The binder covers a largely helical surface where nonpolar side chains lie among charged ones. The target is a Mor transcription activator domain-containing protein from Brochothrix thermosphacta, possibly a single domain of it, and the binder is a nanobody, numbered sequentially rather than by an antibody scheme. All structures and binding effects here are computed, not measured, and may be mistaken.

Target: MLEDKKAWNTVYKEIANYIGEEKTIRLFNAYKGTNIAFPMRLISRESVKKIIASGHPERSVNQLAVETGYSERNIRRLIKELKLESIEVLDNEHVL

Starting binder: QVQLVESGGGLVQAGGSLRLSCAASGRLSILANVGWFRQAPGKEREFVAVVDWADDETDYAHSVKGRFTISRDNAKNTVYLQMNSLKPEDTAVYYCAVLRIIGIGRGRLYWGQGTQVTVSS

A model of the two together, with the target as the first chain:
Amino acid sequence: MLEDKKAWNTVYKEIANYIGEEKTIRLFNAYKGTNIAFPMRLISRESVKKIIASGHPERSVNQLAVETGYSERNIRRLIKELKLESIEVLDNEHVL
Amino acid sequence: QVQLVESGGGLVQAGGSLRLSCAASGRLSILANVGWFRQAPGKEREFVAVVDWADDETDYAHSVKGRFTISRDNAKNTVYLQMNSLKPEDTAVYYCAVLRIIGIGRGRLYWGQGTQVTVSS
Repeated sequence: MLEDKKAWNTVYKEIANYIGEEKTIRLFNAYKGTNIAFPMRLISRESVKKIIASGHPERSVNQLAVETGYSERNIRRLIKELKLESIEVLDNEHVL
Repeated sequence: QVQLVESGGGLVQAGGSLRLSCAASGRLSILANVGWFRQAPGKEREFVAVVDWADDETDYAHSVKGRFTISRDNAKNTVYLQMNSLKPEDTAVYYCAVLRIIGIGRGRLYWGQGTQVTVSS
């Protein structure tokens, strides 16, 4: 029975320790019948790209990694994506 | 805004070497790529070399690989182009350029005034 948390799968028991049983049941009902995987990071890649692009230009890769919870390797990858996206836009606009 | 000043151009005999410098005003960040382009008389401007300011990754035009080396001095905000084994076909005005990311899908490109390199036979 959904109200008996002893019968719940472990992940839902753990979630309930943080948000309570009622909210956990609401979360389960929103997604039941589907297969979901939680990303390792709360902050999305696109949001991190926005932080990088709009942030103070003196931030280092290390500082961005600490602030976002992303690895330095992933931060460097996102910077390269931003640069490629900028080059492609410039080429399409024939700016030069 | 970024201002770029090239130096180090000149006249050199084939087989010789030159080192170009490009000093940037203001601090360059991990959001920048800095490179060199060149334009020979009667030709379109062409890519020569680039360095990624975030991780020092470099790339080169095929025609200069093995002969030219791009490098940087972060403390001086300066990019160098070491040109070895120069050929008459390397004769061109060499321009420094900075691409700076200013937003998602938005970059700004800054150019220097150019420095003449002439390679005599």

Each trial modifies the binder and is compared with the running best, initially this starting design.

The first trial is p.Leu109Phe in CDR3, where leucine only grazes target Leu96. Its predicted effect on binding is probably a wash. Phenylalanine packs against target Leu90 and Leu96, but the added contact brings no evident benefit, and leucine stays.

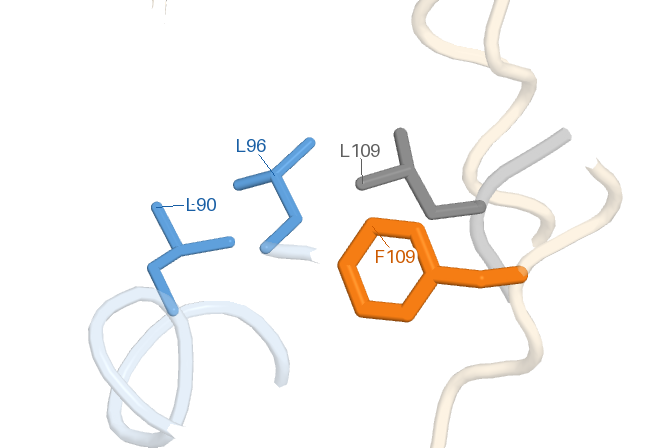
Replacement p.Leu109Phe near target Leu90 and Leu96, with the old side chain gray, the new one orange and target residues blue. In every panel, a dashed line is a polar contact in that particular model; a bond that most other predictions lack is treated as absent in the text.

In p.Ile102Val + p.Ile104Val, both in CDR3, Ile102 skims target Ala53, while Ile104 rests on target Lys49, Lys50 and Ala53. Binding rises in the model, and the pair is carried forward. Val102 still skims Ala53, Val104 packs on target Lys50 and Leu82, and binder Ala54 loses target Ile79. Shorter branched side chains may seat the loop better, though neither replacement is tested alone.

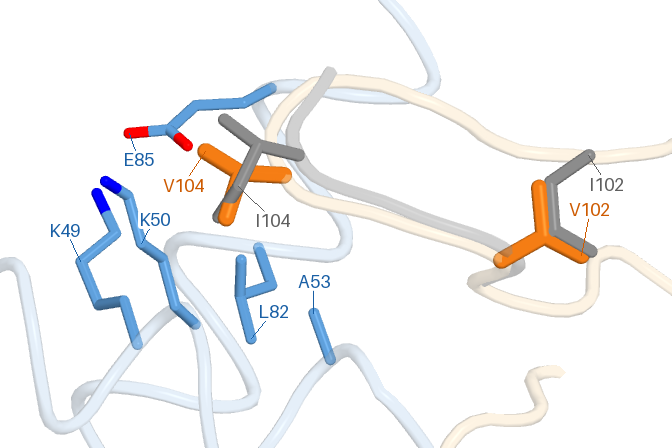
Replacements p.Ile102Val + p.Ile104Val near target Lys49, Lys50, Ala53 and Leu82.

The trial p.Val34Trp + p.Leu109Trp alters a CDR1 valine with no stable target contact and a leucine now lying against target Val95. The variant is predicted to be strongly affinity-lowering. No reliable binding arrangement emerges; either bulky ring could disturb the fold or the interface.

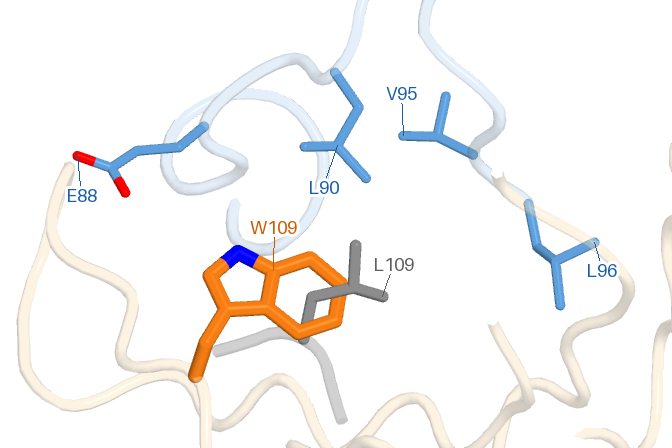
Replacement p.Leu109Trp near target Leu90, Val95 and Leu96.

In CDR3, p.Ile101Pro + p.Gly105Thr replaces an isoleucine packed on target Ala53, Leu82 and Lys83 and a glycine brushing target Glu85, Ser86 and Val89. Modelled affinity is severely compromised. The binder finds no dependable placement, perhaps because adding proline and removing glycine both restrict the loop's backbone.

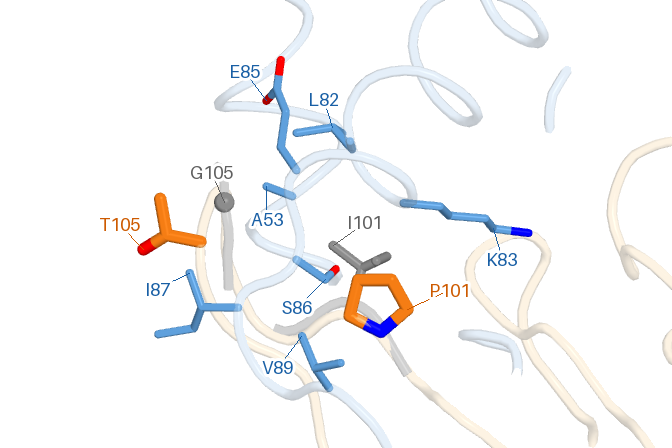
Replacements p.Ile101Pro + p.Gly105Thr near target Ala53, Leu82, Lys83 and Ser86.

Next, p.Ala97Leu enlarges a residue at the base of CDR3 that lightly touches target Leu96. The prediction is a probable impairment. Leucine makes no lasting target contact, and its bulk may instead crowd the loop's base.

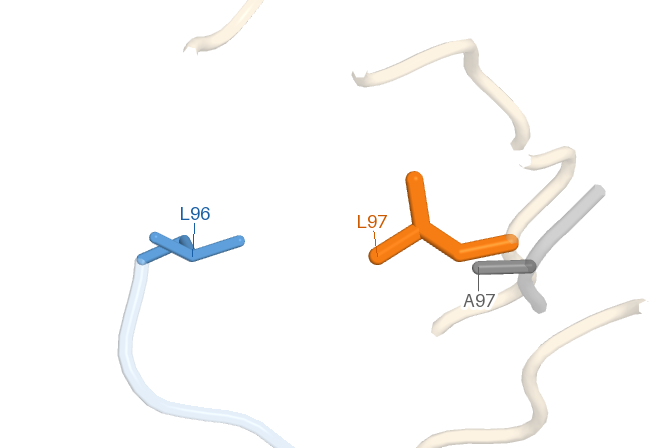
Replacement p.Ala97Leu near target Leu96.

In CDR2, p.Ala54Leu changes an alanine whose backbone hydrogen-bonds to target Arg76. Predicted binding rises, and the replacement joins the running best. Leucine packs on target Arg76, Ile79 and Lys80, and binder Leu31 also reaches Ile79. The longer side chain probably covers nonpolar surface that alanine leaves open, including the hydrocarbon stems of the basic residues.

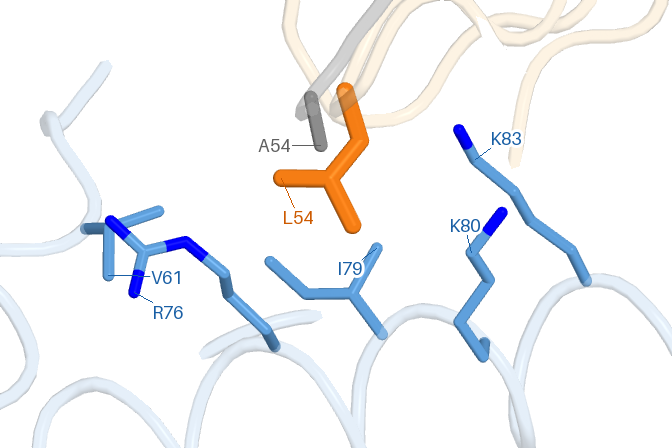
Replacement p.Ala54Leu near target Arg76, Ile79 and Lys80.

The pair p.Asp56Gly + p.Ile101Val alters a CDR2 aspartate without steady target contact and the isoleucine on target Ala53, Leu82 and Lys83. It is computed to be affinity-enhancing and is kept. Val101 holds the same partners and Gly56 has none, but the binder shifts. Its Leu54 trades target Lys80 for Val61, its Leu99 leaves target Ile87, and its Gly107 forms backbone hydrogen bonds with target Ser86 and Val89. A more flexible CDR2 or a smaller residue at 101 may permit this reseating.

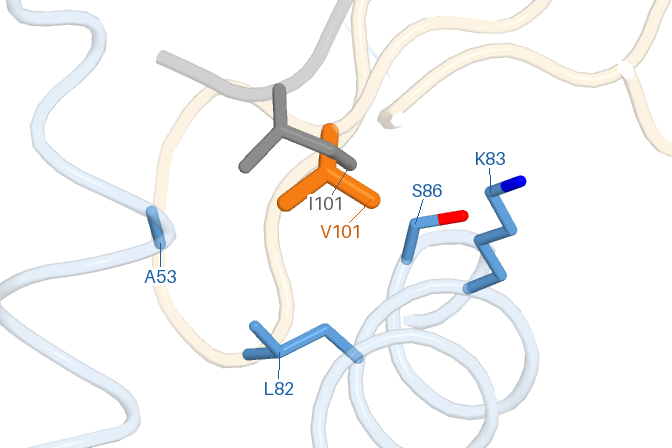
Replacement p.Ile101Val near target Ala53, Leu82 and Lys83.

With p.Val101Gln + p.Arg106Ala, the trial changes that valine, still on target Ala53, Leu82 and Lys83, and a CDR3 arginine that packs and forms a salt bridge with target Asp91. Expected affinity is heavily compromised. Gln101 retains only Leu82 of those partners, and both it and the Ala106 backbone hydrogen-bond to target Ser86. Binder Leu99 gains packing, but Gly107 loses its backbone bonds. A polar amide may suit the valine's site poorly, although the lost salt bridge could also contribute.

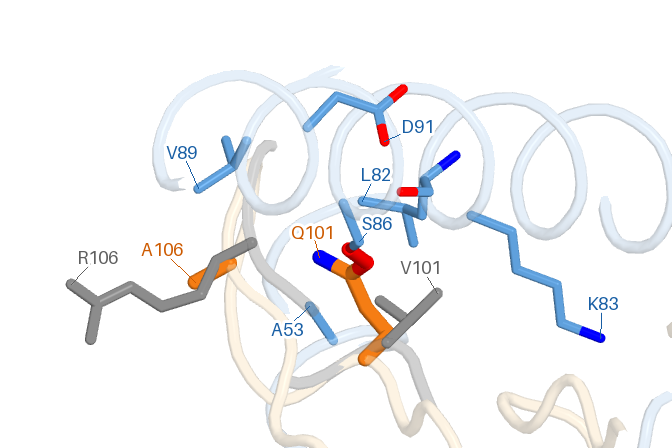
Replacements p.Val101Gln + p.Arg106Ala near target Leu82, Ser86 and Asp91.

At p.Leu109Asp, the outgoing leucine now shares a backbone hydrogen bond with target Asp91. A large impairment is predicted. No credible complex forms, plausibly because a carboxylate is unwelcome beside target Asp91 and the nonpolar Leu90.

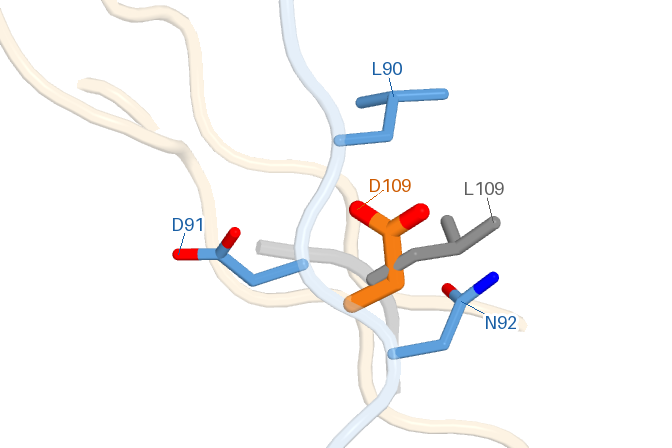
Replacement p.Leu109Asp, overlaid on the earlier design's pose, near target Leu90, Asp91 and Asn92.

The trial p.Arg106Lys + p.Leu109Val replaces two residues engaging target Asp91, by salt bridge and backbone bond respectively. Binding rises according to the model, giving a new running best. Lys106 only brushes target Ser86, whereas Val109 packs on target Leu90, Val95 and Leu96. In the binder, framework Arg45 bonds to the target Val95 backbone, Leu99 regains target Ile87, and Gly107 gives up its backbone bonds. Nonpolar packing on the target's tail appears to outweigh the lost polar contacts, with credit belonging to the pair.

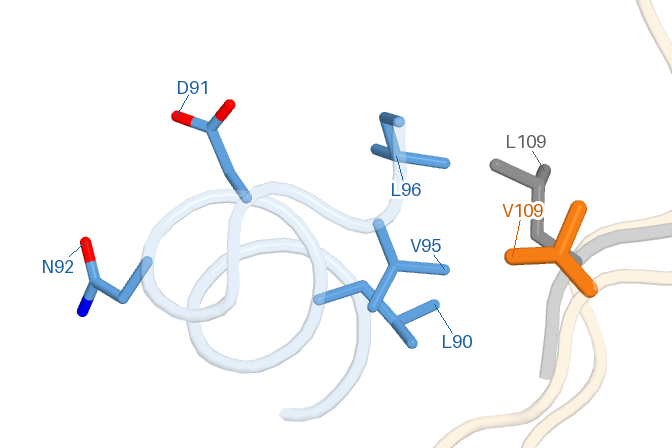
Replacement p.Leu109Val near target Leu90, Val95 and Leu96.

In p.Asn33Thr + p.Glu57Asp, the CDR1 asparagine grazes target Lys83 and Ile87, and the CDR2 glutamate forms a salt bridge with target Lys80. The variant is predicted to be affinity-lowering. Thr33 still grazes Lys83 and Asp57 keeps the bridge, while binder Leu54 gains target Arg76 and binder Ile30 loses target Ser60. These small changes offer no clear explanation.

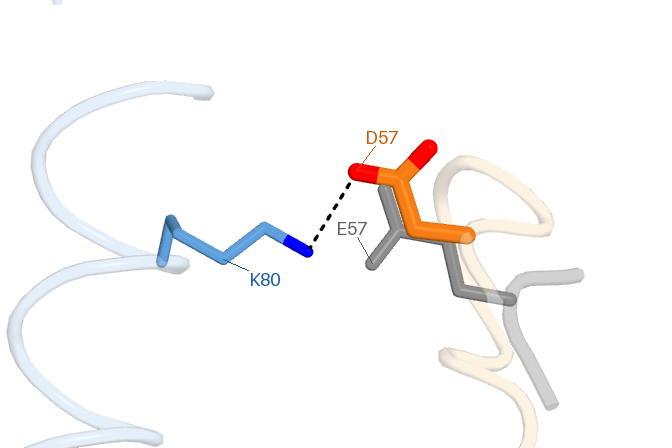
Replacement p.Glu57Asp near target Lys80.

The pair p.Leu31Met + p.Gly107His changes a CDR1 leucine on target Ile79 and a glycine lightly touching target Ser86 and Leu90. Computed affinity is badly compromised. Met31 reaches target Ile52, Ile79 and Leu82; His107 packs on target Lys83 and pairs its backbone with target Glu88 and Leu90. However, binder Arg45, Leu99 and Val104 lose target Val95, Ile87 and Lys49 respectively, suggesting that the new contacts displace more useful ones.

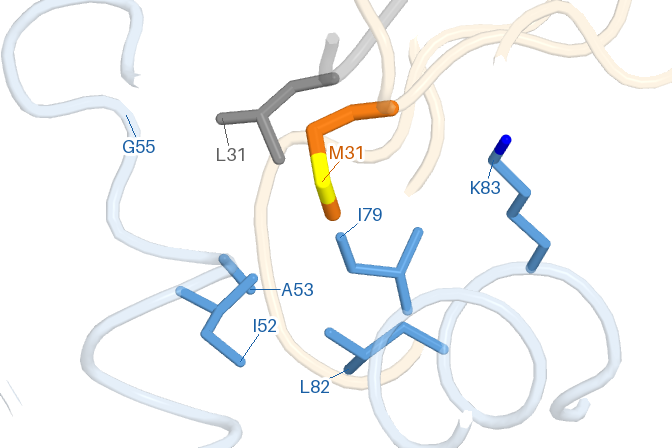
Replacement p.Leu31Met near target Ile52, Ile79 and Leu82.

On its own, p.Glu57Asp shortens the acid paired with target Lys80. The model indicates a probable impairment. The bridge survives, but binder Arg45 and Val109 lose target Val95, and binder Leu99 loses target Ile87. The shorter reach may pull the binder out of position, and could account for the earlier result with p.Asn33Thr.

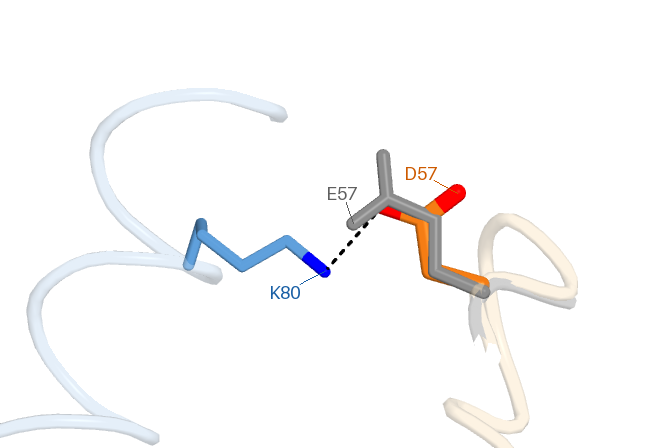
Replacement p.Glu57Asp near target Lys80.

In CDR1, p.Ser29Arg + p.Ala32Met replaces a serine hydrogen-bonded to target Glu58 and an alanine whose backbone bonds to target Lys83. Modelled binding drops. Arg29 forms a salt bridge with Glu58, Met32 keeps the backbone bond, and binder Leu31 and Asn33 gain contacts. Yet binder Ile30, Phe37 and Arg45 lose target Ser60, Leu96 and Val95 respectively, so the local gains may cost fit elsewhere.

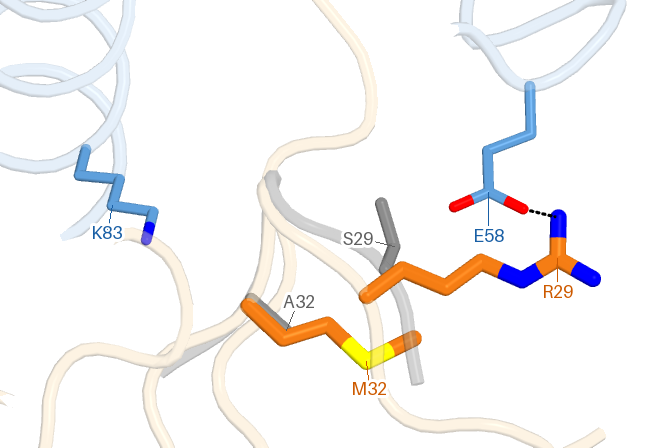
Replacements p.Ser29Arg + p.Ala32Met near target Glu58 and Lys83.

The trial p.Ala32Trp + p.Leu54Val alters the same alanine, bonded to target Lys83, and the leucine on target Val61 and Ile79. It is predicted to be sharply affinity-lowering. Trp32 keeps the backbone bond and Val54 retains only Ile79. CDR1 rearranges, gaining some contacts but losing those with target Glu58 and Ser60. Valine may be too short, tryptophan too large, or both.

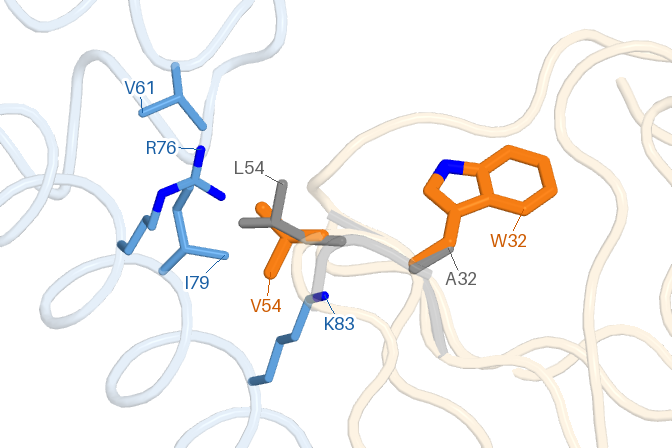
Replacements p.Ala32Trp + p.Leu54Val near target Val61, Ile79 and Lys83.

With p.Arg108Ile, the outgoing CDR3 arginine makes only glancing contact with target Leu90. Expected affinity is compromised. Isoleucine packs on target Asn92 and the neighboring binder backbone gains hydrogen bonds, but binder Phe37, Arg45 and Leu99 lose target Leu96, Val95 and Ile87 respectively. The target's tail seems to settle into a less favorable arrangement.

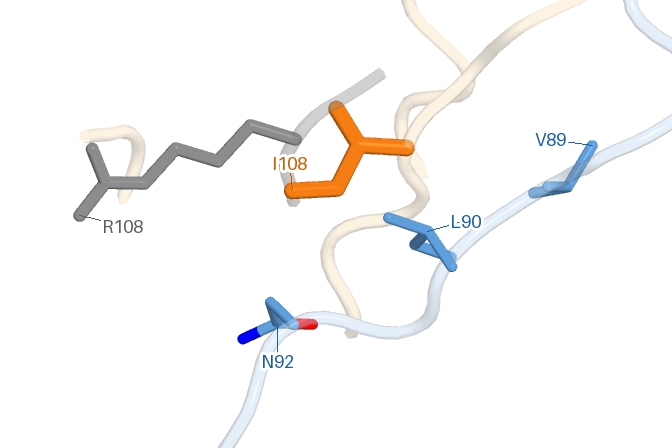
Replacement p.Arg108Ile near target Leu90 and Asn92.

In CDR3, p.Leu99Pro + p.Gly103Ala replaces a leucine packed on target Ile87 and Leu96 and a glycine skimming target Ala53. A major impairment is predicted. Pro99 merely grazes target Leu90, Ala103 still skims Ala53, and binder Arg45 loses its bond to target Val95. Lost nonpolar packing is a likely cause, though either replacement could also stiffen the loop.

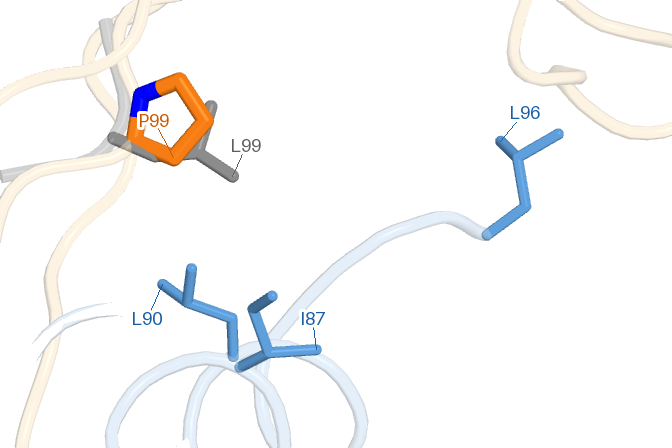
Replacement p.Leu99Pro near target Ile87, Leu90 and Leu96.

The pair p.Val104Ile + p.Gly107Asp changes a valine on target Lys49, Lys50 and Leu82 and the glycine brushing target Ser86 and Leu90. Binding drops steeply in the model. Ile104 retains only Lys50, and Asp107 packs and hydrogen-bonds with Ser86, while binder Arg45, Leu99 and Val109 each lose a contact. Extra bulk may misalign the loop, and the new charge may be repelled by acidic target residues nearby.

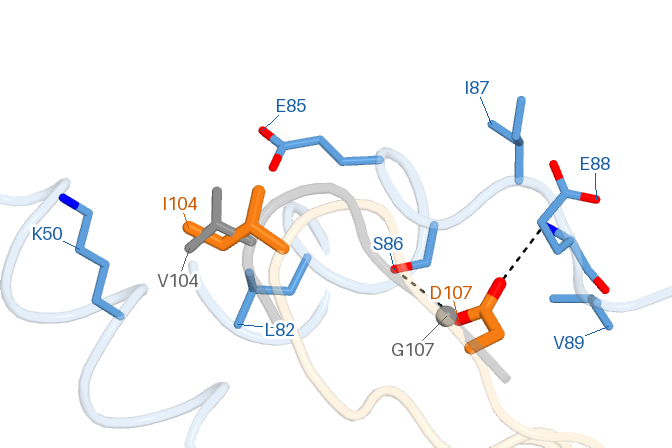
Replacements p.Val104Ile + p.Gly107Asp near target Lys50, Leu82 and Ser86.

In p.Leu31Pro + p.Leu54Gly, both leucines pack on target Ile79, and Leu54 also on target Val61. The variant is computed to be strongly affinity-lowering. No convincing pose is found, probably because the patch loses nonpolar cover or the loops change shape.

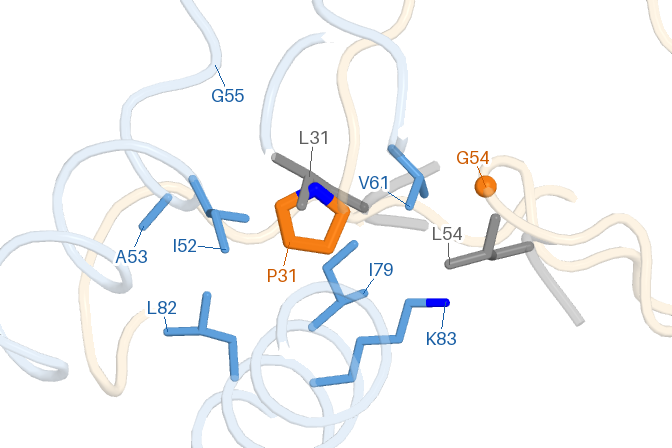
Replacements p.Leu31Pro + p.Leu54Gly near target Val61 and Ile79.

The best design overall carries p.Ala54Leu + p.Asp56Gly + p.Ile101Val + p.Ile102Val + p.Ile104Val + p.Arg106Lys + p.Leu109Val. It is predicted to bind far better than the start, through a confidently modelled interface.

Final binder: QVQLVESGGGLVQAGGSLRLSCAASGRLSILANVGWFRQAPGKEREFVAVVDWLDGETDYAHSVKGRFTISRDNAKNTVYLQMNSLKPEDTAVYYCAVLRVVGVGKGRVYWGQGTQVTVSS

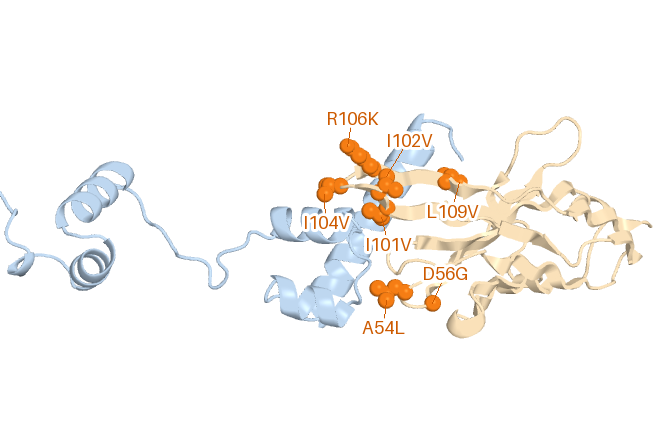
The final complex, with the target pale blue, the binder pale orange and side chains that differ from the start as orange spheres.

The predictions favor aliphatic side chains sized to their sites. Binder Leu54 covers target Val61 and Ile79, joined on Ile79 by Ile30 and Leu31. Compact binder valines at 101 and 104 fit the patch formed by target Lys49, Lys50, Ala53, Leu82 and Lys83. Binder Leu99 and Val109, with framework Phe37 and Trp111, hold target Ile87, Leu90, Val95 and Leu96, supported by Arg45 on the Val95 backbone.

Around this packing, the favored design presents acids at binder 52, 55 and 57 to target Lys80, with glutamate preferred at 57. Binder Asp52 and the CDR1 backbone also engage target Lys83, while binder Ser29 and Arg100 meet target Glu58.

The predictions argue against aspartate at binder 109, leucine at 97 and isoleucine at 108. On the weaker evidence of paired replacements, they also discourage loop prolines, tryptophans at 32, 34 or 109, a polar residue at 101, shortening Leu54, and enlarging Ala32 or Gly107. A new contact offers little predicted benefit when it loosens the packing elsewhere.